# Side-chain swaps in a nanobody against a SiaC family protein

The target is a SiaC family regulatory phosphoprotein domain-containing protein from Gammaproteobacteria.

Target sequence: MDERLYIPATPDTPEVDFHFAQRHLSLRGESYPESAVHFYHDILQRTRAFLQGLKEDRVRVTIELKYFNSSSTKMLFNLVECLNQATADGNHILLEWLHDPEDDTLLEFGQELAEDFPDLDLRLIPTQSA

Starting nanobody, numbered sequentially rather than by an antibody scheme: EVQLVESGGGVVQPGGSLRLSCAASGFLFIVSAMSWVRQAPGKGPEWVSRILGVSGRAYYADSVKGRFTISRDNSKNTLYLQMNSLRPEDTALYYCARWDLGTKRVLSSSQGTLVTVSS

This is the structural model for those sequences.
């Protein structure tokens, strides 16, 4: 298992910076991939493998997206579902869900995730626009 | 622009069934909690049912549990309410609404479709 999964941002896909050895996973940018399943498949597979190998561990996950489409929403939900399972397995997963105060969409999604996964340590964090 | 357009209202006898639909546009439907709200003549609004976006987890007012089913088709941006075993007290203007889970307020709503349950 690699120590790091790094995918640079494009105009249509976020930066993926998953430091598995350091237990810090981040997604940043915009998500409009032509195929969300194709873009997220390896990300989800490797994240599941990492999380399943944890034993009472601590992981920080940072999600900072500005814009995203419906297909990406389903893939992001699947990612958070993996984080919730790792929490149920005895780990402390901190999910930092950053949302732009000028875009209610990401806040709405984070609120639904919190309702669906009440045991997950999910923090809804407004970003400050310059 | 946010638009919610409902349909499926009408007149039915007690014990009958109706299915309401609500077509949504102008926002990312899959991340929005959606609701049905009704308003009987001369009364204030009454929450009927709510459904979460991705998970589809559903909630019901006690007065409709077991008789009404909320559902959504995220590929068609459409919300549904299946109403069975209708009673005269279900007579109301029914409208769909985009619901804010954090503030527990309606963010936008449709105009309403009339459901009349009478013999």
């Amino acid at each position: 298992m690699d120590e790091r999964l790094y995918i640079p941002a494009t105009p249509d896909t976020p930066e993926v910076d998953f430091h598995f050895a350091q237990r810090h996973l981040s997604l940043r940018g915009e998500s409009y991939p032509e195929s969300a399943v194709h873009f997220y498949h390896d990300i989800l597979q490797r994240t599941r493998a990492f999380l399943q190998g944890l034993k009472e561990d601590r992981v920080r996950v940072t999600i900072e997206l500005k814009y995203f489409n419906s297909s990406s929403t389903k893939m992001l939900f699947n990612l958070v579902e993996c984080l919730n399972q790792a929490t149920a397995d005895g780990n402390h997963i901190l999910l930092e869900w950053l949302h732009d105060p000028e875009d209610d969409t990401l806040l709405e999604f984070g609120q639904e995730l919190a309702e669906d996964f009440p045991d997950l340590d999910l923090r809804l964090i407004p970003t400050q626009s310059a | 622009e946010v638009q919610l357009v409902e349909s499926g209202g009408g007149v039915v006898q007690p014990g009958g069934s109706l299915r309401l639909s609500c077509a949504a546009s102008g926002f990312l439907f899959i991340v929005s909690a959606m609701s049905w709200v009704r308003q009987a003549p001369g009364k204030g609004p009454e929450w009927v049912s709510r459904i979460l976006g991705v998970s589809g987890r559903a909630y019901y007012a006690d007065s409709v549990k077991g008789r009404f089913t909320i559902s959504r088709d995220n590929s068609k941006n459409t919300l549904y309410l299946q109403m069975n075993s209708l009673r005269p007290e279900d007579t109301a203007l029914y409208y769909c609404a985009r619901w804010d889970l954090g503030t527990k307020r309606v963010l936008s709503s449709s105009q309403g479709t009339l459901v009349t349950v009478s013999s």

Every structure and every effect on binding described here is computed, not measured.

## Design 1

Problem: Binder Arg57 forms a salt bridge with target Asp116, while binder Asp100 grazes target Gln111. Would you expect Arg57 to Tyr plus Asp100 to Thr to destabilise the complex?

Solution: Yes, it is likely destabilised severely, and the start remains the running best. The nanobody can no longer be placed reliably on the target. Losing the salt bridge may contribute, but the two swaps cannot be separated here.

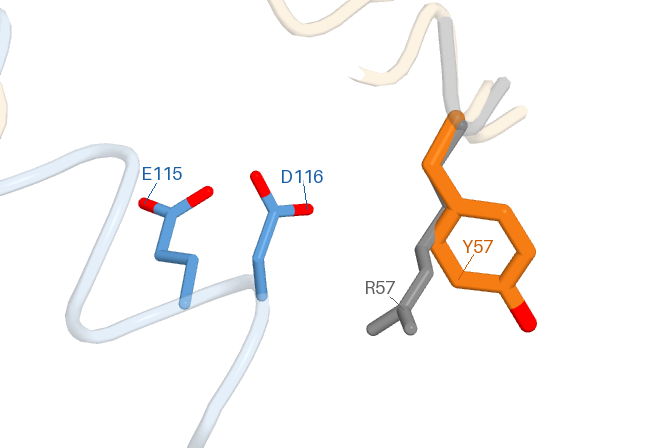
Arg57 to Tyr, with the old side chain gray, the new one orange, and target Glu115 and Asp116 blue. These views use one predicted model apiece and draw its polar contacts as dashes; the text counts only contacts that most of the models share.

## Design 2

Problem: Binder Ser32 hydrogen-bonds to Glu108 on a target helix. Does Ser32 to Ala weaken the interaction?

Solution: No, it is predicted to tighten, and Ala32 joins the running best. Alanine only brushes Glu108, but binder Val54 and Ser55 gain contacts with target Glu112. Binder Ala33 loses its backbone bond to that glutamate, and binder Arg50 its salt bridge to target Glu115. The interface may be settling into a better overall fit.

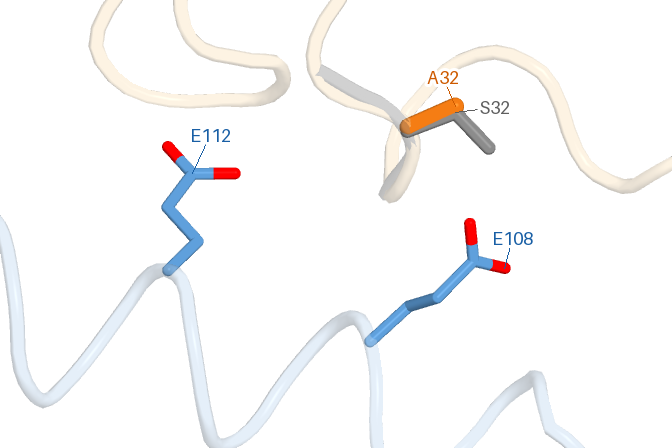
Ser32 to Ala, with target Glu108 and Glu112.

## Design 3

Problem: Binder Leu28 rests against target Phe68, Ser70 and Thr105. Is binding preserved, improved, or reduced following Leu28 to Met?

Solution: Predicted binding improves, so Met28 is carried forward. Methionine keeps Phe68 and Thr105 and trades Ser70 for target Asn69, while binder Val54 gains target Phe109. A longer, unbranched side chain may follow this target loop more closely.

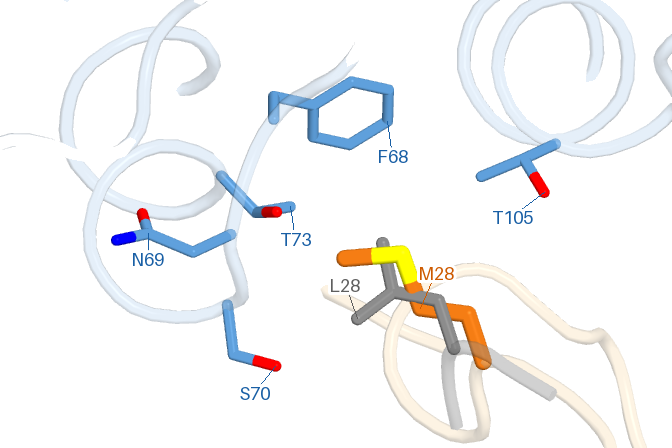
Leu28 to Met, with target Phe68, Asn69, Ser70 and Thr105.

## Design 4

Problem: The backbone of binder Gly53 hydrogen-bonds to target Glu112. Would you expect Gly53 to Ile to destabilise the complex?

Solution: Yes, the predicted loss is large, and the running best stands. No dependable bound arrangement emerges. Glycine probably lets the backbone approach the glutamate closely, leaving no room for a branched side chain.

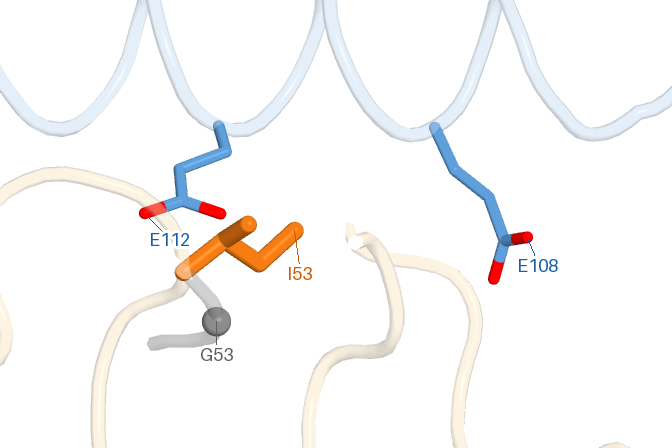
Gly53 to Ile, laid onto the earlier design's pose, with target Glu108 and Glu112.

## Design 5

Problem: Binder Leu107 makes only glancing contact with target Glu108. Does Leu107 to Ile weaken the interaction?

Solution: No, the modelled interaction is essentially unaffected, and the running best keeps leucine. Isoleucine makes no consistent contact with the target, suggesting that this peripheral position has little to lose.

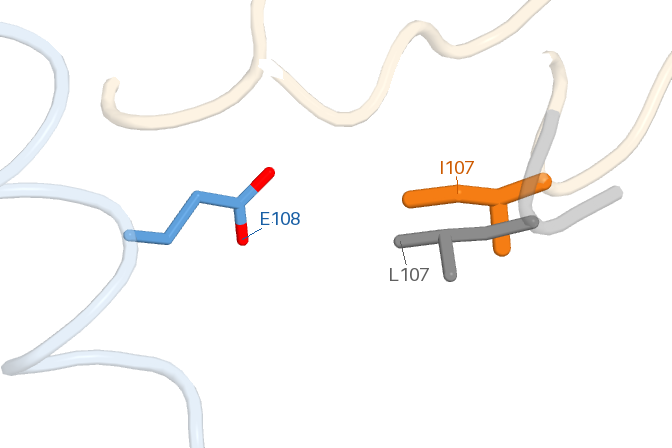
Leu107 to Ile, with target Glu108.

## Design 6

Problem: Binder Val54 nestles against target Phe77, Phe109 and Glu112, and its backbone hydrogen-bonds to that glutamate. Is binding preserved, improved, or reduced following Val54 to His?

Solution: Predicted binding is greatly reduced, so Val54 stays. The variant finds no convincing position on the target. Histidine is larger and more polar than valine, and probably fits poorly against the two phenylalanines.

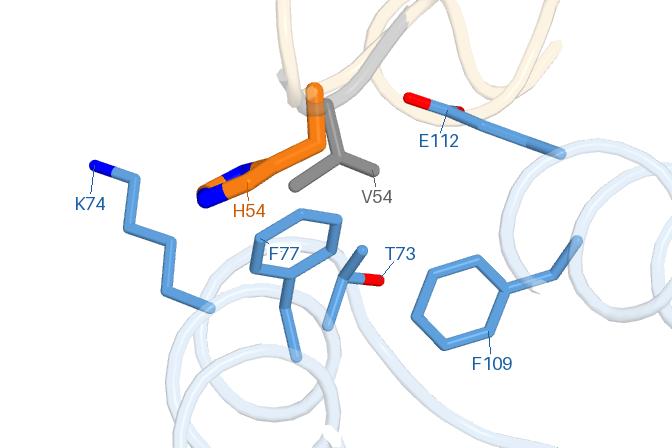
Val54 to His, with target Phe77, Phe109 and Glu112.

## Design 7

Problem: Binder Gly102 makes a backbone hydrogen bond to target Gln111. Would you expect Gly102 to His to destabilise the complex?

Solution: Yes, it is likely destabilised, and Gly102 is retained. Histidine leans on Gln111 without the backbone bond, and binder Ser55 loses a hydrogen bond to target Glu112. The added bulk may nudge these polar groups out of alignment.

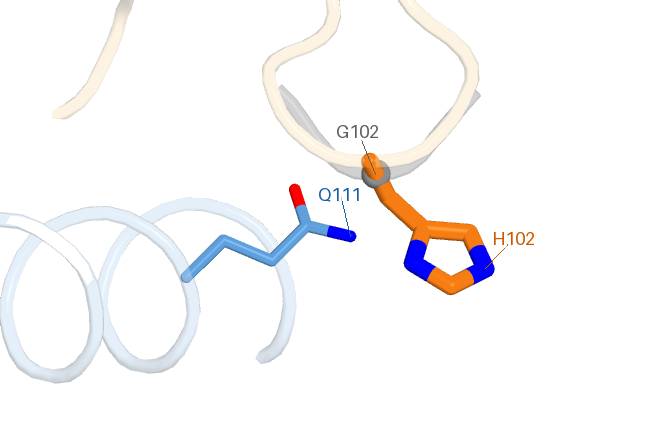
Gly102 to His, with target Gln111.

## Design 8

Problem: Binder Ser55 touches target Phe77 and hydrogen-bonds to target Glu112 and Asp116, while binder Gly102 bonds to target Gln111. Does Ser55 to Gly plus Gly102 to Gln weaken the interaction?

Solution: Yes, it is predicted to weaken sharply, and neither swap is kept. Gln102 hydrogen-bonds to Gln111, but Gly55 retains only the backbone bond to Glu112. Binder Val54 loses packing against target Phe109 and Glu112, and binder Arg57 loses its salt bridge. This loop seems to loosen, though either swap could contribute.

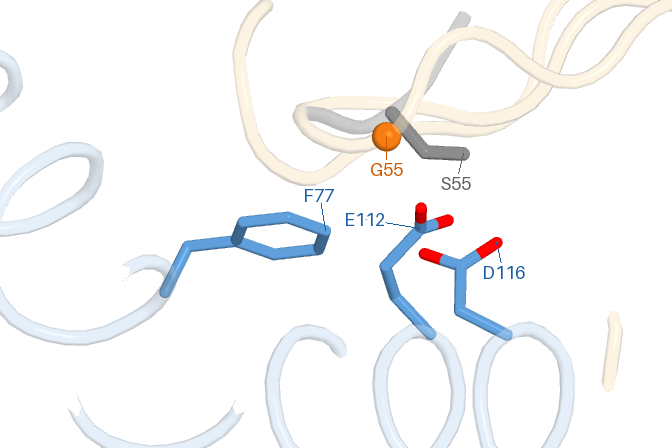
Ser55 to Gly, with target Phe77, Glu112 and Asp116.

## Design 9

Problem: Binder Met28 lies against target Phe68, Asn69 and Thr105, and binder Ala32 just reaches target Glu108. Is binding preserved, improved, or reduced following Met28 to Gln and Ala32 to Arg?

Solution: Computed binding falls steeply, leaving the running best unchanged. Gln28 touches Thr105 and hydrogen-bonds to the Phe68 backbone, but gives up the loop packing. Arg32 forms salt bridges with target Asp104 and Glu108, while binder Arg98 loses its own to Glu108. The new polar contacts may not repay what they displace.

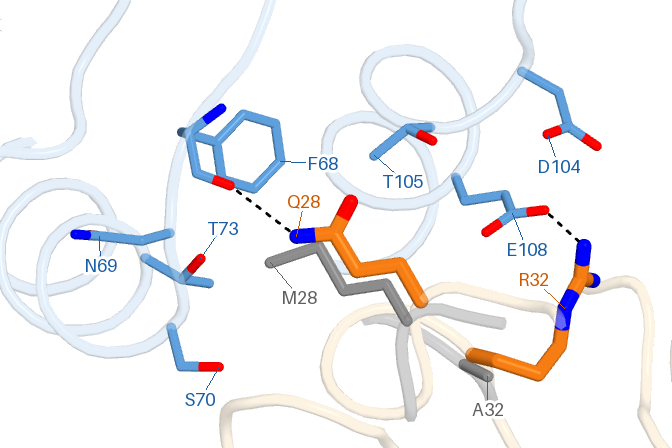
Met28 to Gln and Ala32 to Arg, with target Phe68, Asp104, Thr105 and Glu108.

## Design 10

Problem: Binder Val31 sits against target Phe68, Glu108 and Phe109. Would you expect Val31 to His to destabilise the complex?

Solution: Yes, it is likely much less stable, so Val31 remains. Histidine contacts target Phe68, Thr73, Thr105 and Phe109, hydrogen-bonding to Thr73 and the Thr105 backbone, while binder Met28 loses Phe68. Burying a polar ring and disturbing a neighbour may cost more than the new bonds return.

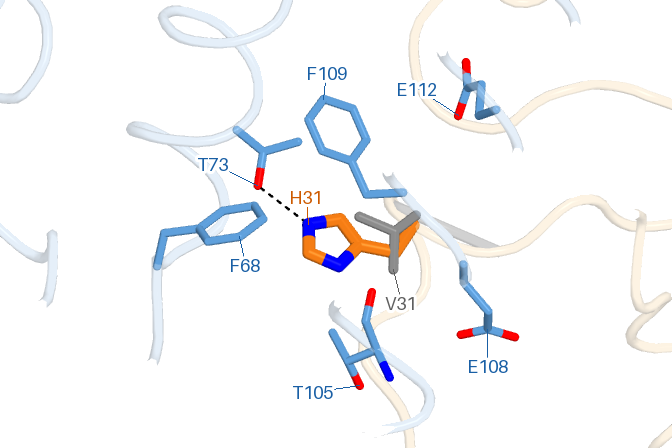
Val31 to His, with target Phe68, Thr73, Thr105 and Phe109.

## Design 11

Problem: Binder Ile30 covers target Ser70 and Thr73, and binder Arg57 pairs with target Asp116. Does Ile30 to Asn plus Arg57 to Lys weaken the interaction?

Solution: Yes, the modelled interaction is far weaker, and both swaps are dropped. Asn30 still touches Ser70 and hydrogen-bonds to Thr73, and Lys57 keeps the salt bridge. The contacts do not explain so large a loss.

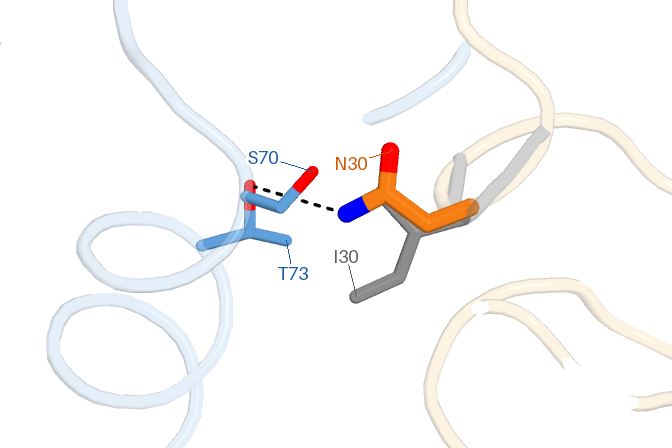
Ile30 to Asn, with target Ser70 and Thr73.

## Design 12

Problem: Binder Arg98 forms a salt bridge with target Glu108. Is binding preserved, improved, or reduced following Arg98 to Leu?

Solution: Expected binding is heavily reduced, and the running best keeps Arg98. Leucine makes no lasting target contact, although binder Arg57 gains a hydrogen bond to the backbone of target Asp116. This single swap suggests that pairing Glu108 with a positive charge from this position matters greatly.

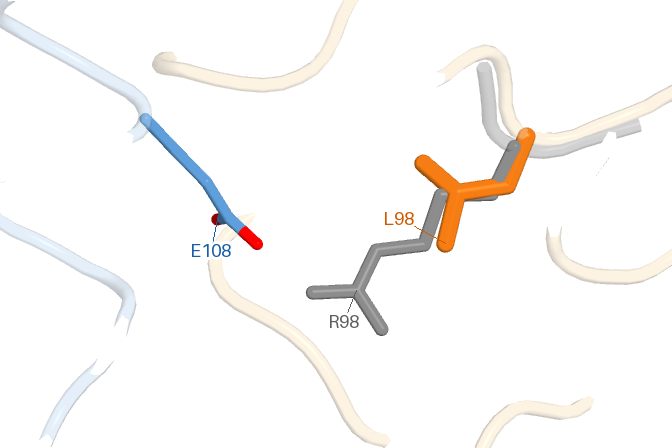
Arg98 to Leu, with target Glu108.

## Design 13

Problem: Binder Met28 contacts target Phe68, Asn69 and Thr105, whereas binder Gly56 has no regular target partner. Would you expect Met28 to Phe plus Gly56 to Lys to destabilise the complex?

Solution: No, it is likely stabilised, and both swaps enter the running best. Phe28 keeps the same partners, and Lys56 makes no persistent contact. The ring may fill its site better, or lysine may complement the acidic target surface from a distance. Neither can be credited alone.

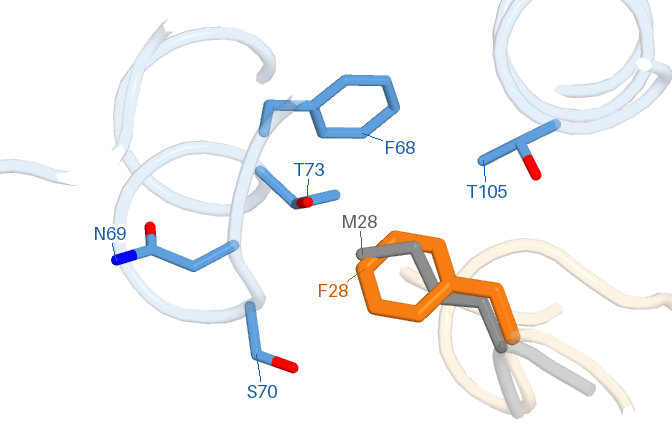
Met28 to Phe, with target Phe68, Asn69 and Thr105.

## Design 14

Problem: Binder Leu52 lies along target Glu112 and Glu115, and binder Ser55 engages target Phe77, Glu112 and Asp116. Does Leu52 to Met plus Ser55 to Thr weaken the interaction?

Solution: Yes, it is predicted to weaken drastically, and the running best holds. No trustworthy docking remains. Both swaps look conservative, but threonine's extra methyl or methionine's different shape could upset this closely fitted loop.

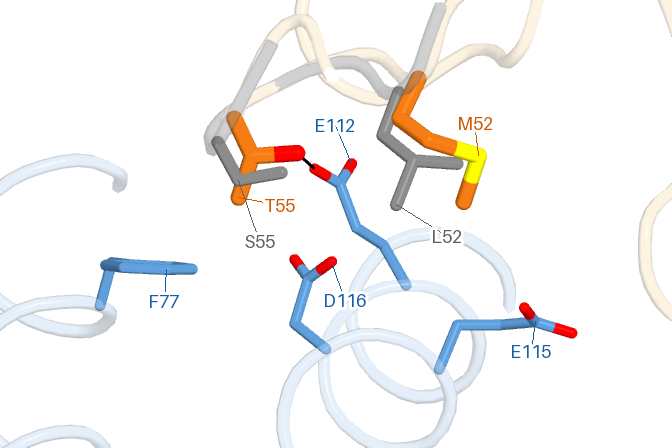
Leu52 to Met and Ser55 to Thr, with target Phe77, Glu112, Glu115 and Asp116.

## Design 15

Problem: Binder Arg57 still pairs with target Asp116. Is binding preserved, improved, or reduced following Arg57 to Tyr alone?

Solution: Predicted binding is reduced, so Arg57 stays. Neutral tyrosine only skims Asp116, and the missing salt bridge is the likely cost. The milder loss than in Design 1 hints that Asp100 to Thr matters there, although the backgrounds differ.

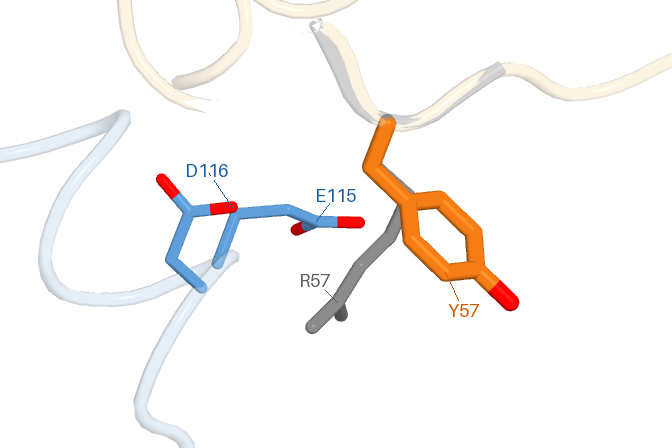
Arg57 to Tyr, with target Glu115 and Asp116.

## Design 16

Problem: Binder Phe28 spans target Phe68, Asn69 and Thr105. Would you expect Phe28 to Val to destabilise the complex?

Solution: Yes, it is likely destabilised, and Phe28 is retained. Valine touches only Thr105. It is hydrophobic too, but apparently too short to reach the target loop.

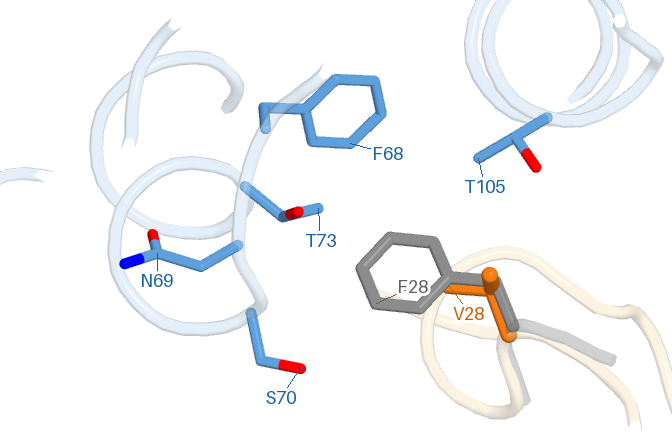
Phe28 to Val, with target Phe68, Asn69 and Thr105.

## Design 17

Problem: Binder Val31 now meets target Glu108 and Phe109, while binder Arg50 has no stable target contact. Does Val31 to Ile plus Arg50 to Tyr weaken the interaction?

Solution: Yes, the computed interaction weakens, and neither swap is kept. Ile31 adds target Phe68, Thr73 and Thr105, and Tyr50 hydrogen-bonds to target Glu115, which also gains contacts from binder Tyr59 and Lys104. Target Glu112 regains its bond to binder Ala33 but loses packing from binder Val54 and hydrogen bonds from binder Ser55. Those losses may outweigh the gains.

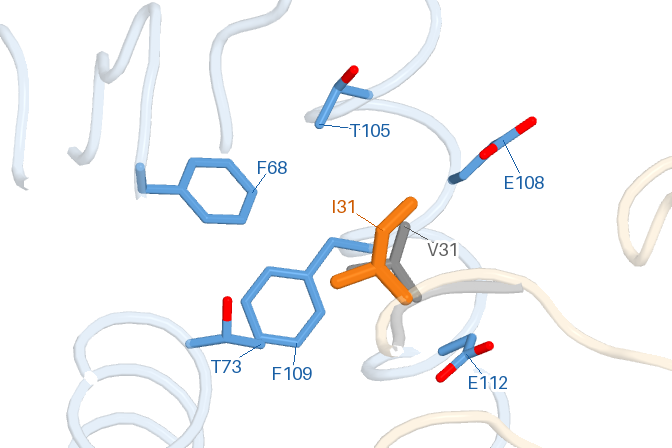
Val31 to Ile, with target Phe68, Thr73, Thr105, Glu108 and Phe109.

## The overall best

Design 13 is the best of the series, differing from the start by Leu28 to Phe, Ser32 to Ala and Gly56 to Lys. It is predicted to bind far better than the start, with moderate confidence in the modelled interface.

Final sequence: EVQLVESGGGVVQPGGSLRLSCAASGFFFIVAAMSWVRQAPGKGPEWVSRILGVSKRAYYADSVKGRFTISRDNSKNTLYLQMNSLRPEDTALYYCARWDLGTKRVLSSSQGTLVTVSS

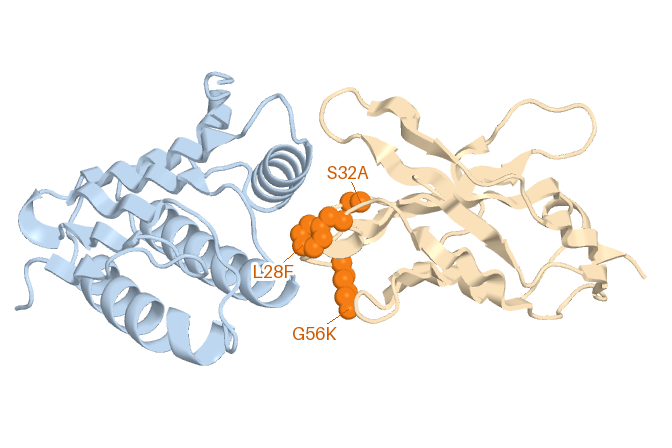
The whole final complex, with the target pale blue, the binder pale orange and side chains that differ from the start as orange spheres.

## What this target wants from a binder

The predictions favor well-placed partners for the target's acidic helical face: binder Arg98 for target Glu108 and binder Arg57 for target Asp116. Binder Tyr59 and Leu101 also contact this face, though neither is varied here.

Around target Glu112, they favor the binder's compact Leu52, Gly53, Val54 and Ser55 segment, which combines hydrogen bonds with packing against target Phe77 and Phe109. Elsewhere on the binder, they favor a large hydrophobic residue at 28, valine at 31, alanine at 32 and glycine at 102. Support for Ile30, Leu52, Ser55 and Lys56 comes only from paired swaps.

They disfavor bulk at binder position 53, histidine at 31, 54 or 102, a short side chain at 28, and neutral replacements for Arg57 or Arg98. Extra contacts are no guarantee of better predicted binding when they displace existing ones.